# Shaping a minibinder for a glyoxalase-domain protein

The target is a glyoxalase/fosfomycin resistance/dioxygenase domain-containing protein.

Target sequence: MFRISAIPFNKLMYLYMGTSNFDTDFHYYKFVLGGKLHWAFDRFGAKVAAFEIGEGPLLLIADHLTPPTCMPIYEVSDLDGKTRELRNRGWKEEKGPIEIPNGPCYIFKDSSGNCFGIFENIRPAVAEESYKDEKNKYRFQD

Starting binder sequence: DTPEERLEAAIERFRHDEQDSGDPGVAQGLVALAQSLPDPEVRERLERAVREAWEEVQRRRRQ

Every structure and every change in binding described here comes from computation, not measurement.

## 1. Gly29Phe

Could Gly29Phe cost the starting binder some of its grip on the target?

Result: Yes, the predicted grip loosens. Gly29, in the binder's second helix, just brushes the target's Glu99, Ile100 and Pro101. With phenylalanine there, the binder cannot be placed reliably, which suggests the helix lies too close to the target to admit a ring. The starting binder remains the working design.

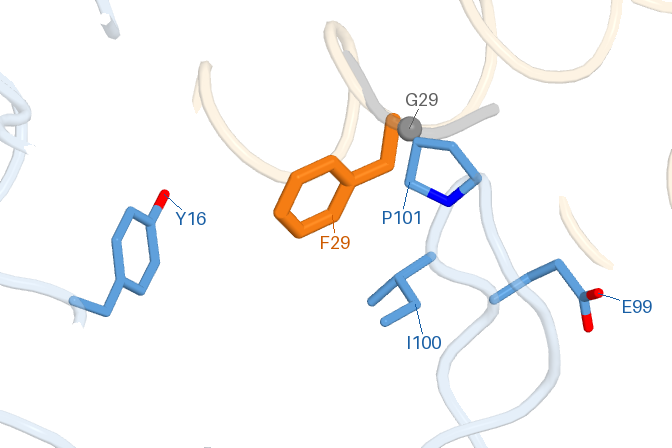
Gly29Phe, with the old residue in gray, the new side chain in orange and target Tyr16, Glu99, Ile100 and Pro101 in blue. Dashes in these pictures mark polar contacts in a single prediction; some don't hold up in repeat predictions, and the text doesn't count them.

## 2. Trp54Gln

Would the Trp54Gln variant be preferred over the working design for engaging the target?

Result: No, the working design is predicted to bind better. Trp54, in the binder's third helix, rests against Phe44 on a target loop. Glutamine leaves the binding arrangement uncertain, probably because a smaller, polar side chain cannot replace that aromatic contact. Trp54 stays.

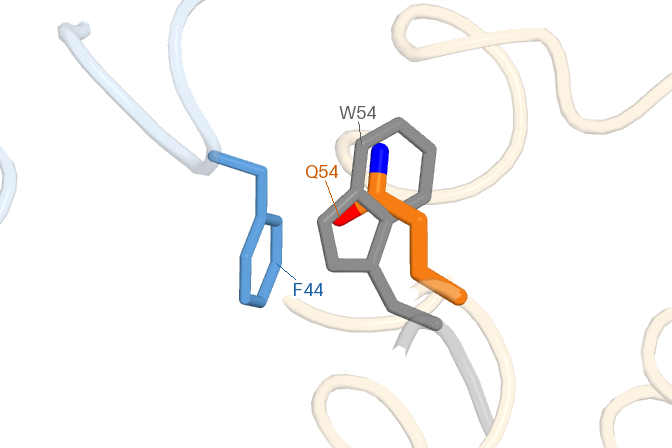
Trp54Gln beside target Phe44.

## 3. Leu33Trp

Does Leu33Trp reduce binding to the target?

Result: No, it greatly increases predicted binding. Leucine and tryptophan at this second-helix position both lie against target Glu99 and Arg123, but the broad indole ring plausibly covers them better. Elsewhere, an unfavorable approach between binder Arg6 and target Arg123 disappears, which may also help, while binder Gln35 loses contact with target Tyr138. Trp33 joins the working design.

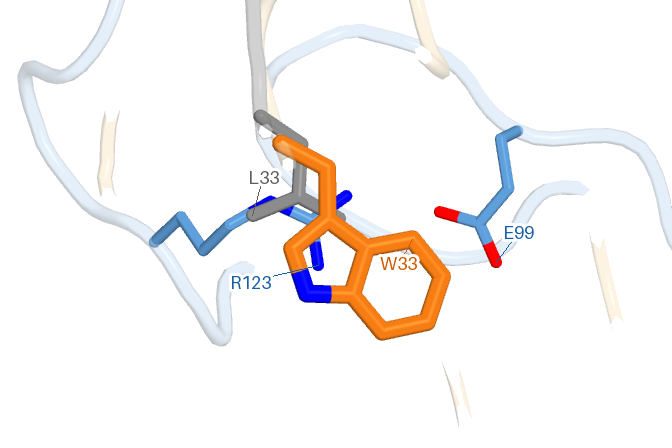
Leu33Trp beside target Glu99 and Arg123.

## 4. Gly29Tyr

Would you expect Gly29Tyr to help this binder engage the target?

Result: No, it is expected to hinder engagement severely. Where glycine only grazes the surface, tyrosine presses on target Ile100 and Pro101 and hydrogen-bonds to Tyr16. Binder Ser36 gains contact with target Val126, but binder Leu30 and Val31 part from target Glu99 and Arg43, respectively. The ring seems to displace its own helix, and the mutation is dropped.

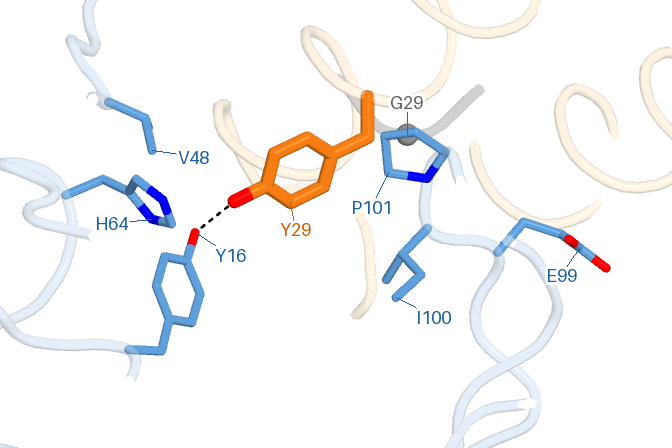
Gly29Tyr among target Tyr16, Glu99, Ile100 and Pro101.

## 5. Ala27Ser

Is Ala27Ser harmful or helpful to the complex with the target?

Result: Harmful, according to the prediction. Both residues touch target Phe44 from the second helix, and binder Arg51 now reaches that ring too, so the contacts do not explain the decline. Perhaps a hydroxyl is costly to bury against a nonpolar ring. Ala27 stays.

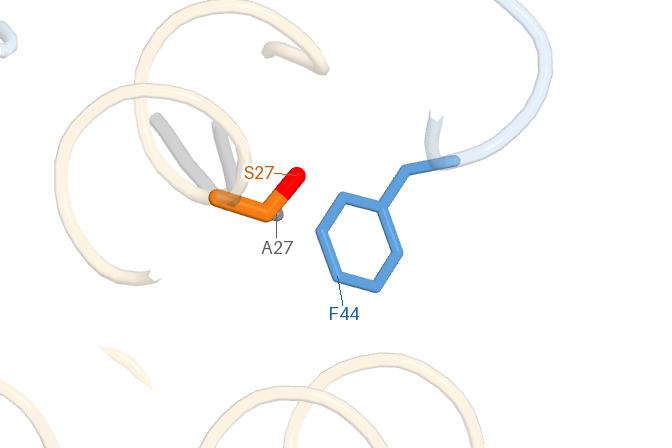
Ala27Ser beside target Phe44.

## 6. Pro24Leu and Ser36Trp

Could Pro24Leu with Ser36Trp weaken the binder's hold?

Result: Yes, the modelled hold weakens. At the start of the second helix, Leu24 keeps proline's contacts with target Ala46 and His64 and adds Phe44. Farther along, Trp36 leans on target Arg123 and Val126, which serine only skims. Binder Glu47 and Gln35 also gain contacts, while Val31 loses target Arg43.

Added contact evidently guarantees nothing. Proline may help start the helix, but neither mutation is tested alone, and neither is kept.

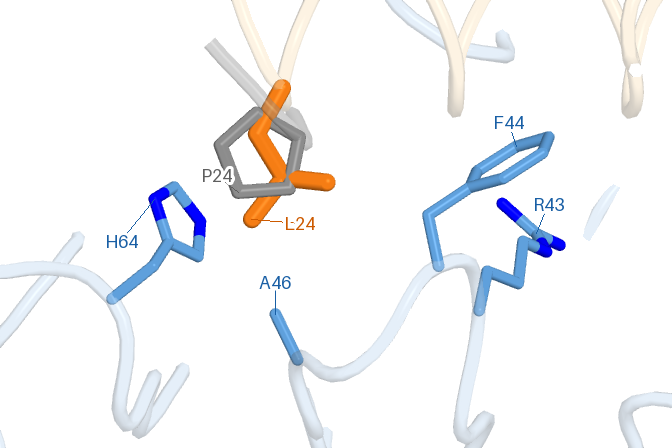
Pro24Leu near target Arg43, Phe44, Ala46 and His64.

## 7. Gln19Glu

Would the Gln19Glu variant be preferred over the working design?

Result: No, the two are predicted to bind about equally. Gln19, in a binder loop, lightly touches the target from Lys95 to Ile98. Glutamate brushes only Lys95, forming no salt bridge, and binder Val31 loses contact with target Arg43. The new charge seems too peripheral to matter, so Gln19 stays.

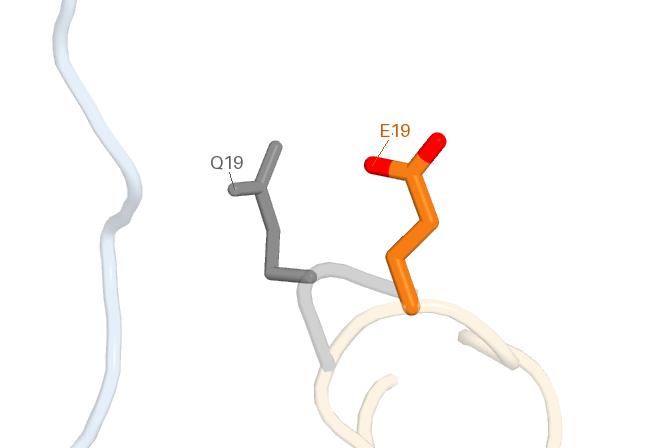
Gln19Glu, with the old binder laid onto the new pose and no target residue near enough to draw.

## 8. Gln28Arg

Does Gln28Arg reduce binding to the target?

Result: Yes, computed binding falls sharply. From the second helix, Gln28 lies against target Arg43 and hydrogen-bonds to the backbone of Arg43 and Ala46. Arginine instead bonds to target Tyr16 and His64 while touching Arg43 and Phe44, and contacts shift at binder Val31, Ala32 and Gln35. The backbone bonds appear hard to replace, and a positive charge beside target Arg43 may add to the cost. Gln28 stays.

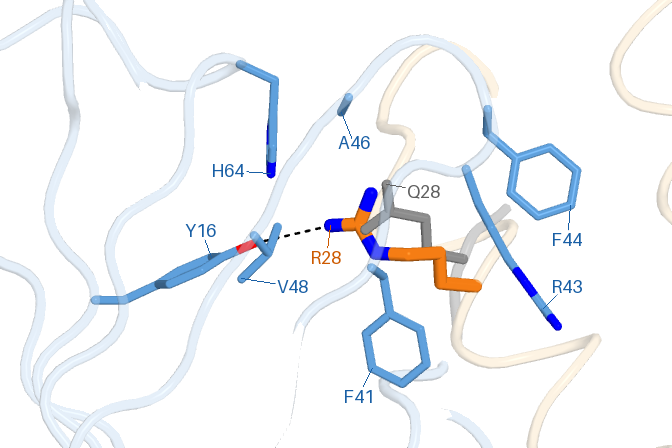
Gln28Arg among target Tyr16, Arg43, Phe44, Ala46 and His64.

## 9. Trp33Asp

Would you expect Trp33Asp to help the binder engage?

Result: No, predicted engagement suffers greatly. Tryptophan covers target Glu99 and Arg123, whereas the aspartate variant finds no dependable placement. Although aspartate could in principle pair with Arg123, it offers little packing surface and probably repels Glu99. Trp33 is retained.

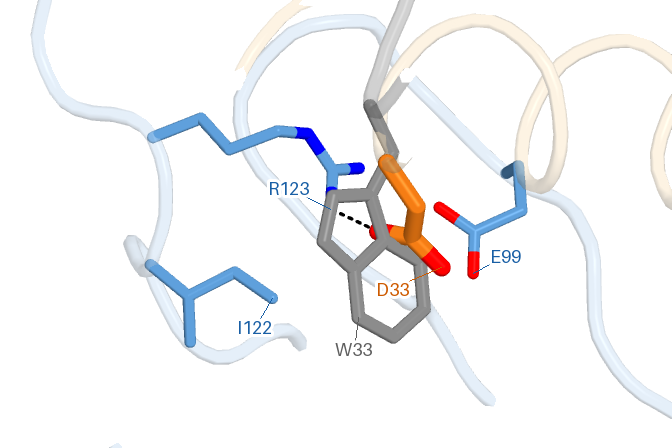
Trp33Asp near target Glu99, Ile122 and Arg123.

## 10. Leu30Arg and Val31Phe

Is the combination of Leu30Arg and Val31Phe harmful or helpful to the complex?

Result: Very harmful, as modelled. In the working design's second helix, Leu30 meets target Glu99, and Val31 sits against target Arg43, Phe44 and Tyr138. With both enlarged, no convincing complex emerges. Crowding is plausible, but this trial cannot say which mutation is responsible. Both are set aside.

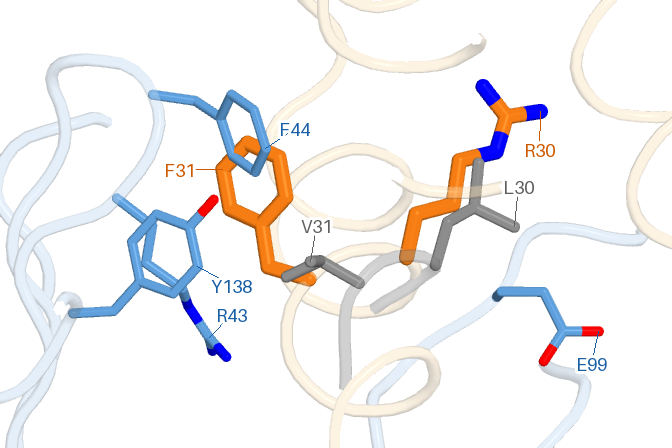
Leu30Arg and Val31Phe, laid onto the earlier design's pose, with target Arg43, Phe44, Glu99 and Tyr138.

## 11. Gln28Lys and Leu30Lys

Could Gln28Lys with Leu30Lys cost the binder some grip?

Result: Yes, the predicted grip loosens drastically. Binder Gln28 normally bonds to the target backbone at Arg43 and Ala46, and Leu30 rests on target Glu99. The variant's position is too uncertain to assign contacts. Lysine mimics neither an amide nor a branched hydrocarbon, so either mutation could be at fault. The working design is unchanged.

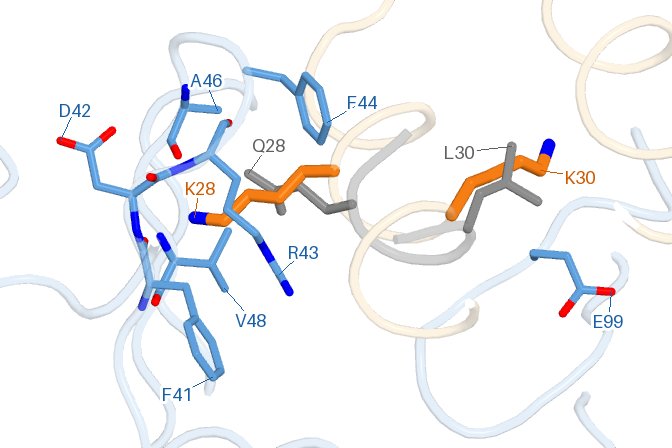
Gln28Lys and Leu30Lys, laid onto the earlier design's pose, with target Arg43, Phe44, Ala46 and Glu99.

## 12. Asp23Val and Ala27Phe

Would a variant carrying Asp23Val and Ala27Phe be preferred over the working design?

Result: No, the working design has the better computed binding. Asp23, in a binder loop, grazes target His64 and Lys95, while valine makes no lasting contact. Binder Phe27 meets target Phe44 just as alanine does, so its bulk brings no new partner. The effects cannot be separated, and both mutations are dropped.

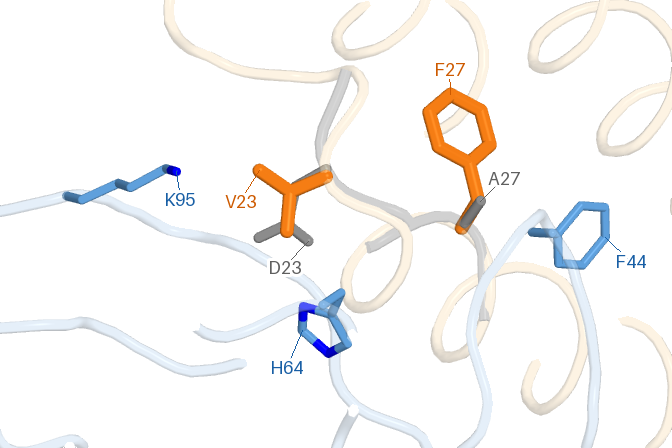
Asp23Val and Ala27Phe with target Phe44, His64 and Lys95.

## 13. Leu30Lys

Does Leu30Lys alone reduce binding?

Result: Yes, it greatly reduces predicted binding. Because leucine lies on target Glu99, lysine might seem to offer a salt bridge, yet the variant settles into no reliable arrangement. The position apparently needs nonpolar packing more than an opposite charge. This mutation could account for trial 11 by itself. Leu30 stays.

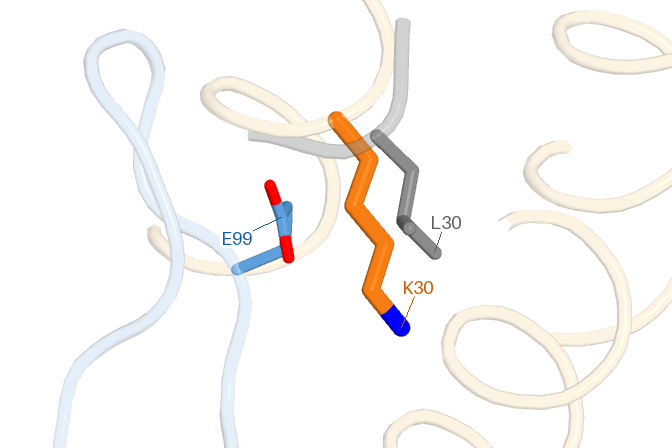
Leu30Lys beside target Glu99.

## 14. Gly29Ala and Arg51Glu

Would you expect Gly29Ala with Arg51Glu to help this binder engage the target?

Result: Yes, the pair is predicted to help. Alanine's methyl group settles against target Glu99, Ile100 and Pro101, which glycine hardly reaches, apparently filling a space too small for a ring. In the third helix, Arg51 sits near the like-charged target Lys137. Glutamate instead forms salt bridges with target Lys137 and Arg43, touches Phe44 and hydrogen-bonds to Tyr138.

Elsewhere, binder Arg13 pairs with target Glu99, and binder Gln19 and Gln35 gain hydrogen bonds to target Lys95 and Ser130, respectively, while binder Ala32 leaves target Pro101. Both mutations make chemical sense, though neither can be credited alone. Both enter the working design.

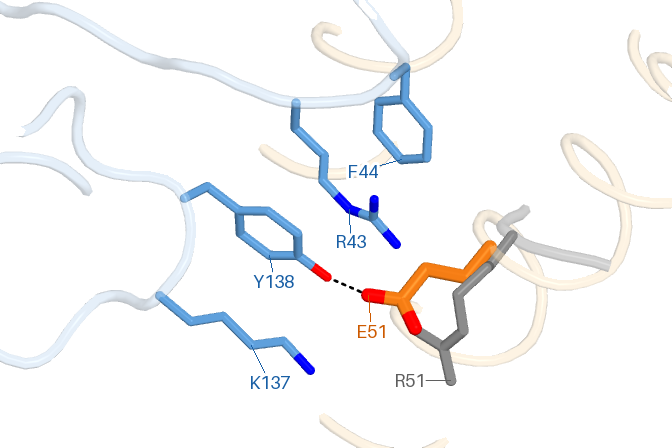
Arg51Glu with target Arg43, Phe44, Lys137 and Tyr138.

## 15. Val31Glu

Is Val31Glu harmful or helpful to the complex?

Result: Helpful, in the prediction. Valine touches target Phe44 and Tyr138. Glutamate keeps Phe44, lies along target Arg43 and forms a salt bridge with it. That pairing seems to outweigh the loss of hydrogen bonds from binder Gln19 to target Lys95 and binder Gln35 to target Asn136, and of binder Glu51's contact with Phe44. Glu31 is carried forward.

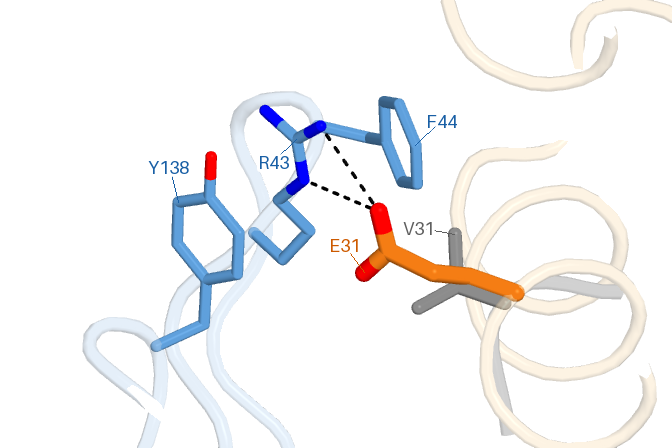
Val31Glu with target Arg43, Phe44 and Tyr138.

## 16. Glu31Phe

Could Glu31Phe cost the binder some of its grip?

Result: Yes, the computed grip is far weaker. Phenylalanine touches target Phe44 and Tyr138 but gives up the salt bridge to Arg43. Binder Gln28 and Glu51 gain contacts, yet Arg13, Pro24 and Val26 part from target Glu99, Phe44 and Ile98, respectively. The lost charge and added bulk probably both matter. Glu31 stays.

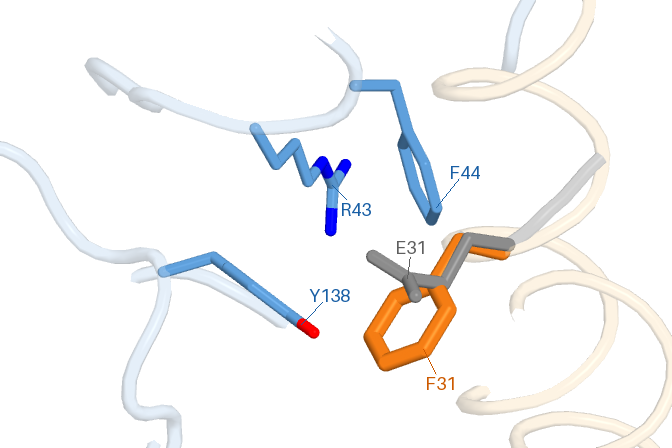
Glu31Phe with target Arg43, Phe44 and Tyr138.

## What does this target want from a binder?

The best design carries Gly29Ala, Val31Glu, Leu33Trp and Arg51Glu. Its complex is modelled with confidence, and it is predicted to bind far better than the starting binder.

Final sequence: DTPEERLEAAIERFRHDEQDSGDPGVAQALEAWAQSLPDPEVRERLERAVEEAWEEVQRRRRQ

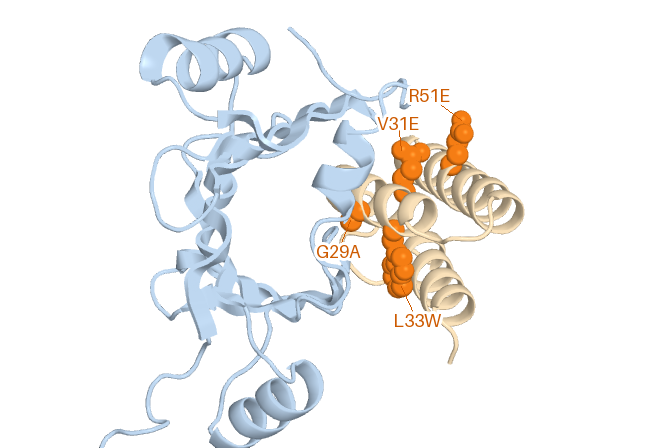
The final complex, with the target pale blue, the binder pale orange and side chains that differ from the start as orange spheres.

The predictions favor a closely seated second helix. Facing target Glu99 to Pro101 and Arg123, they prefer a small residue such as alanine at binder position 29, leucine at 30 and tryptophan at 33, the source of the largest single gain. Around target Arg43 and Phe44, they favor glutamine at 28 for backbone hydrogen bonds, alanine at 27 and tryptophan at 54 for packing, and glutamates at 31 and 51 to pair with Arg43. Binder Ala29 and Glu51 are supported only as a pair.

The predictions disfavor aromatic rings at 29 and 31, positive charges at 28 and 30, and polar replacements for the packing residues at 27, 33 and 54. An opposite charge appears to pay when it preserves the packing, and extra contacts alone are a poor guide to predicted binding.